Mutations in a nanobody modelled against an Archaeoglobus rubrerythrin-domain protein

The target was a rubrerythrin diiron-binding domain-containing protein from Archaeoglobus, possibly represented here by a single domain. The site was a largely helical surface, with nonpolar and aromatic side chains among charged ones and loops at its margins. All structures and binding effects described here were computed, and none was measured in a laboratory.

Target sequence: MEDKILILKGIIEKAYRIEAGFENEAYFHGFIEVLDDEQKRVLLKLIMDSEKHKITLEKLAKILGFELSKPEEIKFSYDDKRIFNEIYELEITAKILYEQISERFADILGENVEIFKELAREEEMHAKLVEKYVDRTLRIV

Starting nanobody (VHH, 115 residues): QVQLQESGGGLVQPGGSLRLSCAASGSKLGIFVFGWYRQPPGKQREWVATIGSAGFTIYADSVKGRFAISRDNAKNTVYLQMNDLKPEDTAVYYCNAHLGSGESWGQGTQVTVSS

Residues were numbered sequentially along each chain, without an antibody numbering scheme. At the start, the binder's complementarity-determining regions (CDRs) lay around target Tyr88, Glu89 and Ile92, while its framework reached target Lys14, Ile96, Gln100 and Arg104. Each step was made on, and compared with, the incumbent, the leading design at that point.

Step 1. F32I in CDR1 and L99N in CDR3 were together neither favored nor disfavored by the calculation. Binder Phe32 had rested against target Tyr88, Val134 and Arg136, and the smaller isoleucine kept the first two. Binder Asn99 formed a backbone hydrogen bond to target Arg136, whereas leucine had only grazed target Tyr88. Elsewhere, binder Val33 gained contact with Tyr88, but binder Phe56 left target Thr93 and binder Ser101 lost its backbone bond to target Glu131. Gains and losses may have cancelled, and neither mutation was kept.

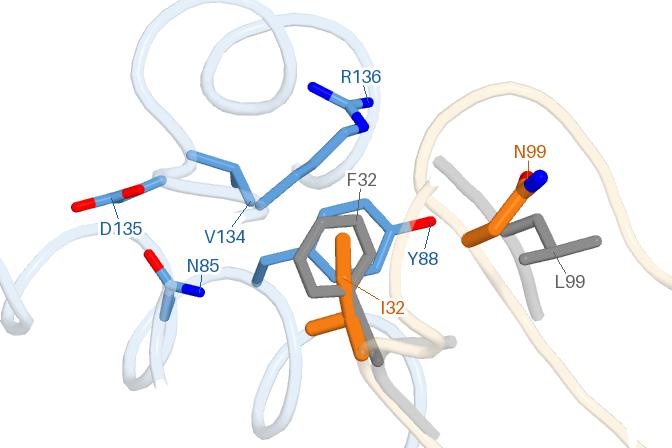
F32I and L99N near target Tyr88, Val134 and Arg136, with old side chains in gray, new ones in orange and target residues in blue. Here and below, any dashes link polar atoms that lie close in one sampled model; some don't hold up in repeat predictions, and the text doesn't count them.

Step 2. Pairing F32I with S53R in CDR2 was strongly disfavored. Binder Ser53 had hydrogen-bonded to target Glu89 through both backbone and side chain, and binder Phe32 had covered target Tyr88. The variant could not be placed reliably, so its contacts were unknown. Exchanging a compact hydroxyl for a long cation may have disturbed the fit, but the two mutations were not separated.

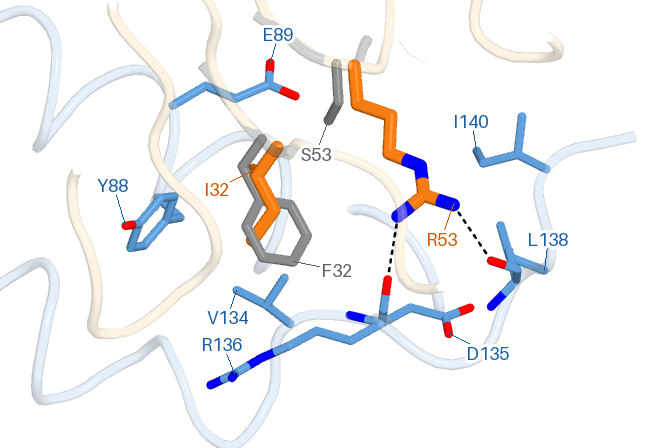
S53R and F32I with target Tyr88, Glu89, Val134 and Arg136.

Step 3. The calculation strongly disfavored Y59F in CDR2 combined with G100D in CDR3. Binder Tyr59 had only brushed target Lys14, whereas binder Gly100 had made a backbone hydrogen bond to target Tyr88. No dependable arrangement emerged for the variant. Aspartate was the likelier cause, since it added bulk and negative charge near target Glu131, though this remained an inference.

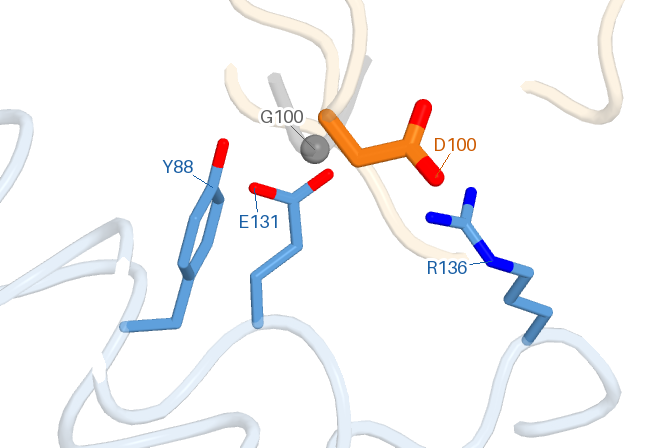
G100D, with the variant laid onto the earlier design's pose, near target Tyr88, Glu131 and Arg136.

Step 4. S53R with A54S, both in CDR2, left the prediction essentially unchanged. Binder Arg53 kept the backbone bond to target Glu89, bonded to the backbone of target Arg136 and lay against target Arg139. The side-chain bond to Glu89 now came from binder Ser54, which also engaged it through the backbone, where alanine had made only glancing contact. The new serine may have stood in for the old one. The incumbent stayed.

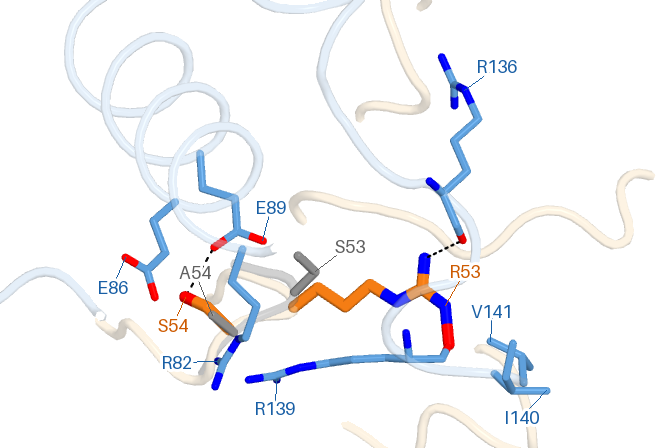
S53R and A54S with target Glu89, Arg136 and Arg139.

Step 5. F32L alone, in CDR1, was favored by the calculation and became the incumbent. Leucine retained the nonpolar contacts with target Tyr88 and Val134 and released target Arg136. That arginine gained a hydrogen bond with the backbone of binder Leu99, and binder Val33 settled against Tyr88, although binder Phe56 lost target Thr93. The smaller side chain probably let its neighbors fit more closely. Unlike in step 1, the backbone bond from binder Ser101 to target Glu131 survived.

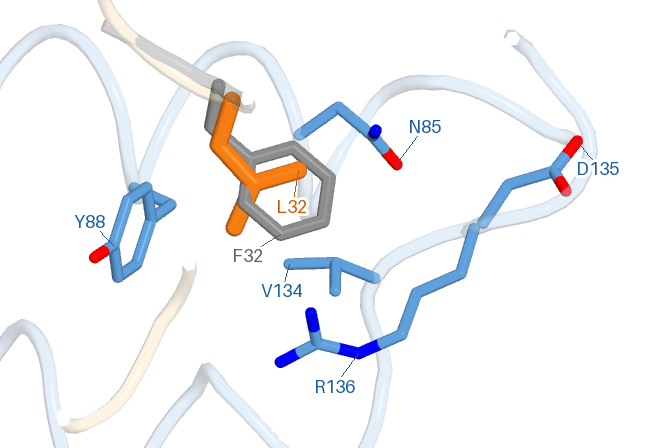
F32L beside target Tyr88, Val134 and Arg136.

Step 6. G100V in CDR3 was heavily disfavored. Valine pressed against target Glu131 and Arg136, but the backbone hydrogen bond from glycine to target Tyr88 disappeared. So did those from binder Leu99 to Arg136 and binder Ser101 to Glu131. This single mutation suggested that the loop needed glycine's small size or flexibility to bring its backbone to the target.

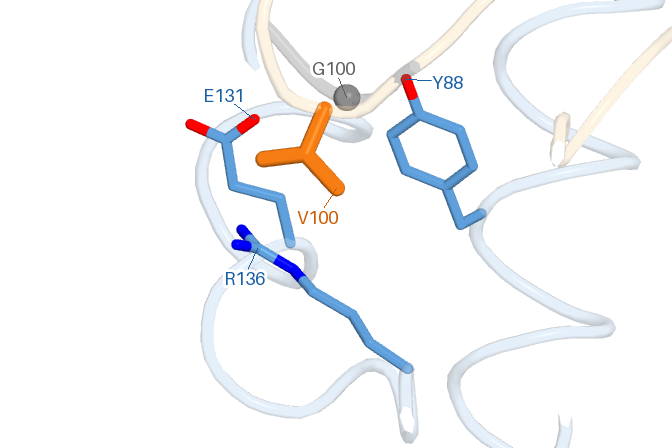
G100V among target Tyr88, Glu131 and Arg136.

Step 7. T50Y in CDR2 was also disfavored by a wide margin. Binder Thr50 had sat just within reach of target Thr93 and Ile96, and the tyrosine variant yielded no trustworthy complex. A large ring probably did not fit against this helix, so light contact need not have meant spare room.

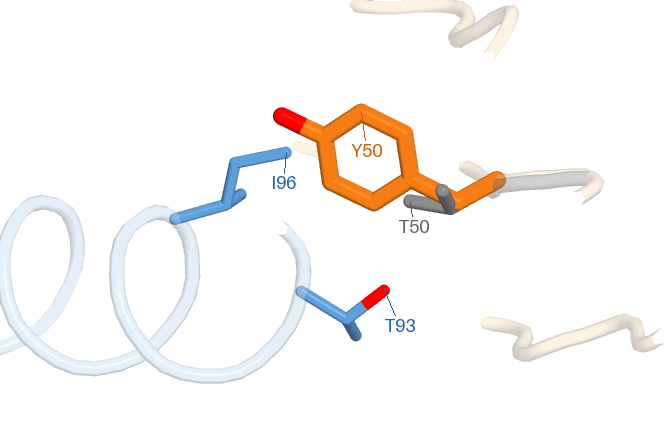
T50Y, with the variant laid onto the earlier design's pose, near target Thr93 and Ile96.

Step 8. The calculation was indifferent to G30R in CDR1. Glycine had skirted target Arg136 and Arg139, and arginine reached target Leu138. However, binder Val33 lost target Tyr88 and binder Leu99 lost its backbone bond to Arg136, perhaps offsetting the gain. The mutation was not retained.

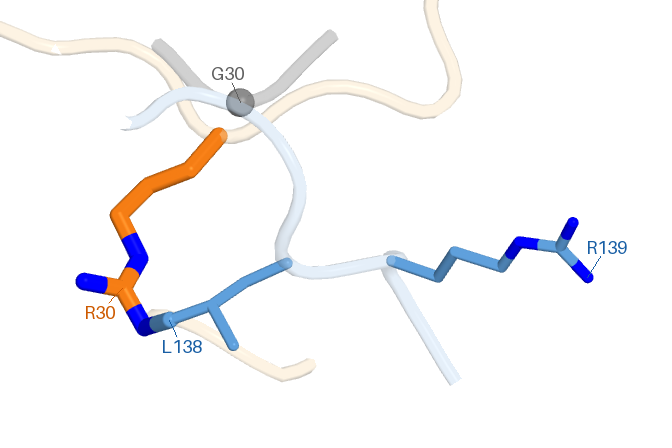
G30R next to target Leu138 and Arg139.

Step 9. L32T in CDR1 together with G100P in CDR3 was disfavored. The shorter, more polar threonine gave up leucine's contacts with target Tyr88 and Val134 and only grazed target Glu89. Proline, which has no backbone amide hydrogen, leaned on target Glu131 and Arg136, and the same CDR3 backbone bonds vanished as with valine. Binder His98 gained contact with target Ile96 while binder Tyr37 lost it. Either mutation could have contributed.

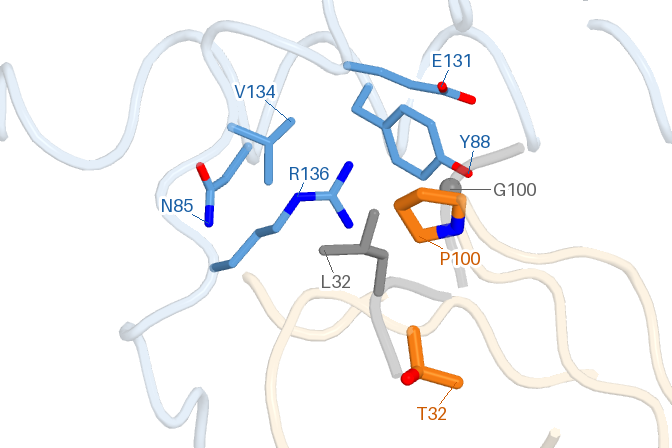
L32T and G100P with target Tyr88, Glu131, Val134 and Arg136.

Step 10. Y59K in CDR2 made no appreciable difference to the calculation and was not kept. Lysine, like tyrosine, had only marginal contact with target Lys14, so the position appeared peripheral. This tolerance fitted the suspicion that G100D had driven the result of step 3.

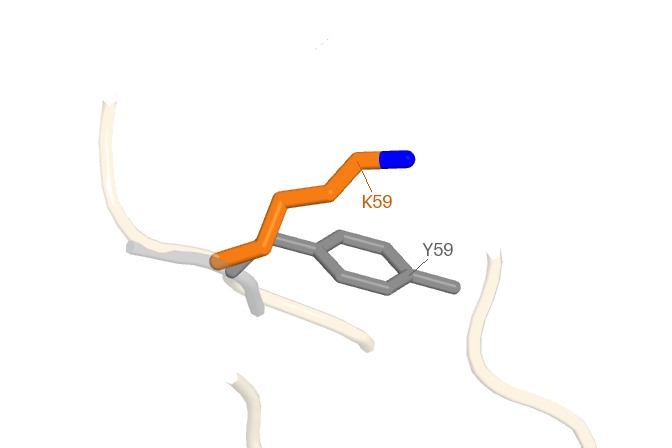
Y59K, with no target residue close enough to be drawn.

Step 11. G52A in CDR2 was strongly disfavored. Binder Gly52 had lain at the edge of contact with target Glu89, and with alanine the binder could not be positioned with confidence. Even a methyl group may have crowded the turn or altered its backbone, next to the bond from binder Ser53 to Glu89.

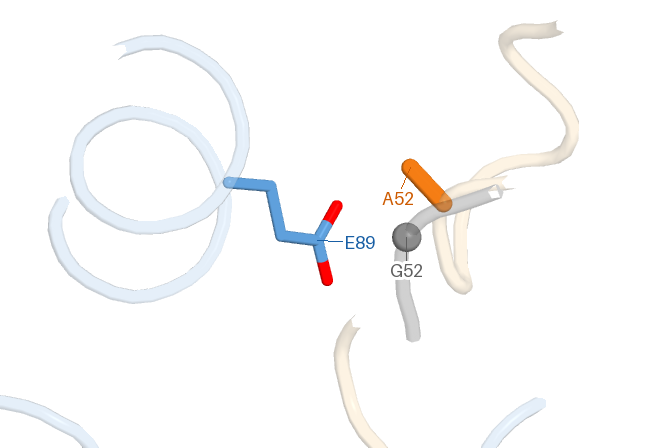
G52A beside target Glu89.

Step 12. The calculation disfavored L32R in CDR1 combined with I58V in CDR2. Arginine kept leucine's contacts with target Tyr88 and Val134 and added a salt bridge to target Glu89, while valine, like isoleucine, lay against target Lys14. Yet binder Val33 lost Tyr88, binder Tyr37 lost target Ile96 and binder Leu99 lost its bond to target Arg136. The salt bridge apparently did not compensate for these losses.

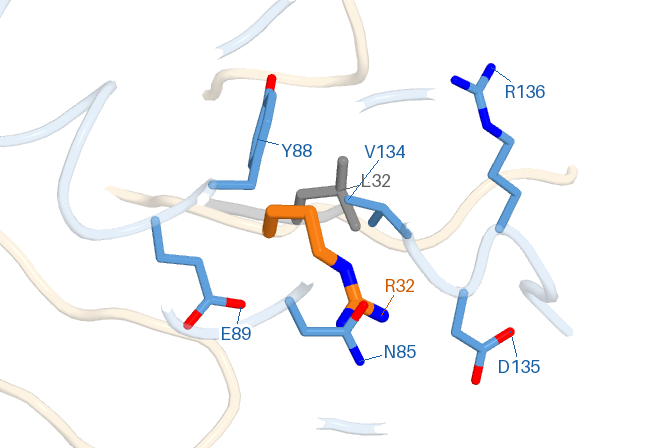
L32R with target Tyr88, Glu89 and Val134.

Step 13. G30P in CDR1 with S53R in CDR2 was sharply disfavored. Proline, like glycine, remained barely within reach of target Arg136. Binder Arg53 kept serine's backbone bond to target Glu89, added bonds to the backbone of target Arg136 and Leu138, and touched target Ile140. These contacts did not explain the result, although proline may have strained CDR1.

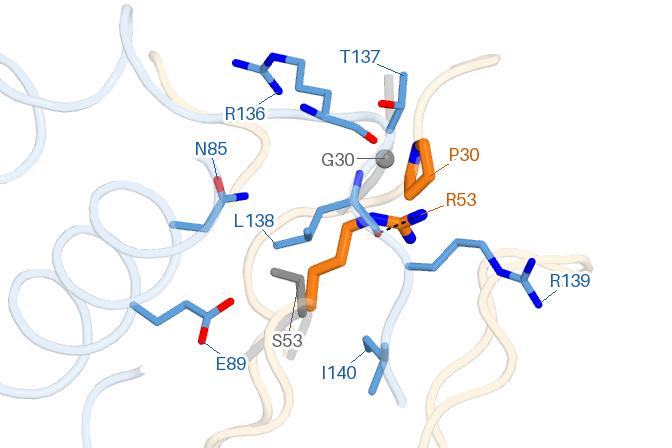
S53R and G30P with target Glu89, Arg136, Leu138 and Ile140.

Step 14. G30I in CDR1 and A54S in CDR2 were jointly favored, and the pair passed into the incumbent. Isoleucine supplied a nonpolar partner for target Leu138, which glycine had not reached, without the losses seen with arginine in step 8. Binder Ser54 rested against target Glu86, whereas alanine had only brushed target Glu89, and binder Phe56 regained target Thr93. Both mutations plausibly extended the interface, but neither was tested alone.

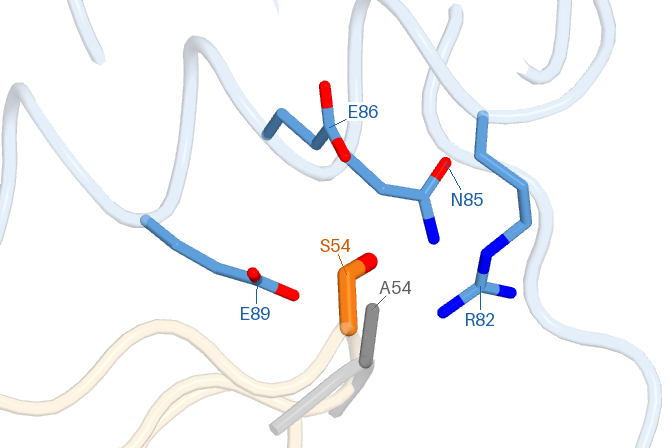
A54S near target Arg82, Glu86 and Glu89.

Step 15. L32R in CDR1 with G52T in CDR2 was strongly disfavored by the calculation. Arginine again kept target Tyr88 and Val134 and formed a salt bridge with target Glu89, also bonding to the backbone of target Asp135. Threonine pressed on Glu89, which glycine had hardly reached. Binder Tyr37 and Phe56 lost target Ile96 and Thr93, respectively, and binder Arg45 lost its backbone bond to target Gln100. Crowding at position 52 would agree with step 11, though arginine may have shared the cost.

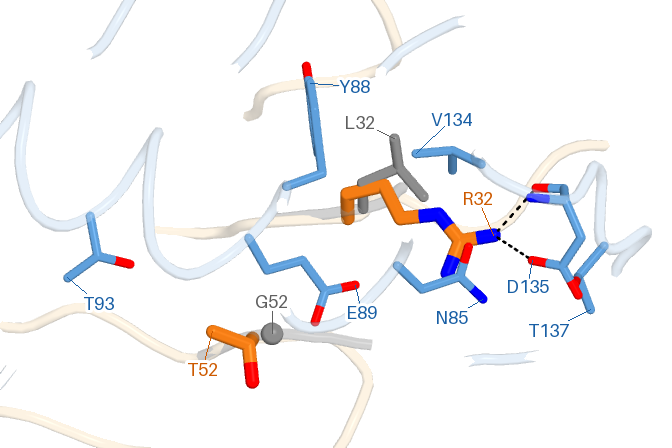
L32R and G52T with target Tyr88, Glu89, Val134 and Asp135.

The best design overall came from step 14 and carried G30I, F32L and A54S. The calculation strongly favored it over the starting nanobody, and its interface was predicted with confidence.

Final sequence: QVQLQESGGGLVQPGGSLRLSCAASGSKLIILVFGWYRQPPGKQREWVATIGSSGFTIYADSVKGRFAISRDNAKNTVYLQMNDLKPEDTAVYYCNAHLGSGESWGQGTQVTVSS

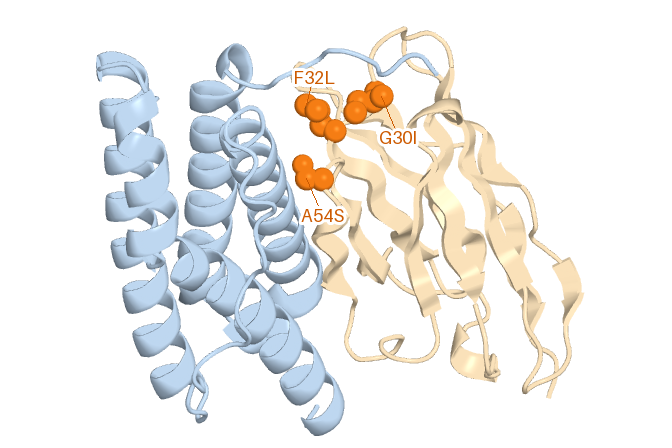
The whole final complex, with the target in pale blue, the binder in pale orange and side chains that differ from the start as orange spheres.

Against this target, the predictions favored nonpolar side chains of moderate size in CDR1: Leu32 against target Tyr88 and Val134, Val33 against target Tyr88 and Ile92, and Ile30 against target Leu138. In CDR2 they favored small residues, with Gly52 and Ser53 at target Glu89, Ser54 at target Glu86 and Thr50 at target Thr93. In CDR3 they favored Gly100, with the backbone of residues 99 to 101 bonded to target Arg136, Tyr88 and Glu131.

The rest of the modelled interface was never mutated, so its preferences went untested. Binder Trp47, Tyr37 and His98 covered target Ile96, binder Phe56 covered target Ile74 and Leu90, and binder Glu46 and Asp61 formed salt bridges with target Arg104 and Lys14, respectively.

The predictions argued against replacing binder Gly52 or Gly100 and against a large ring at position 50. Arginine at binder position 30, 32 or 53 added contacts but never appeared in a favored design. New contacts were predicted to help when the existing CDR3 backbone hydrogen bonds and most of the surrounding packing were preserved.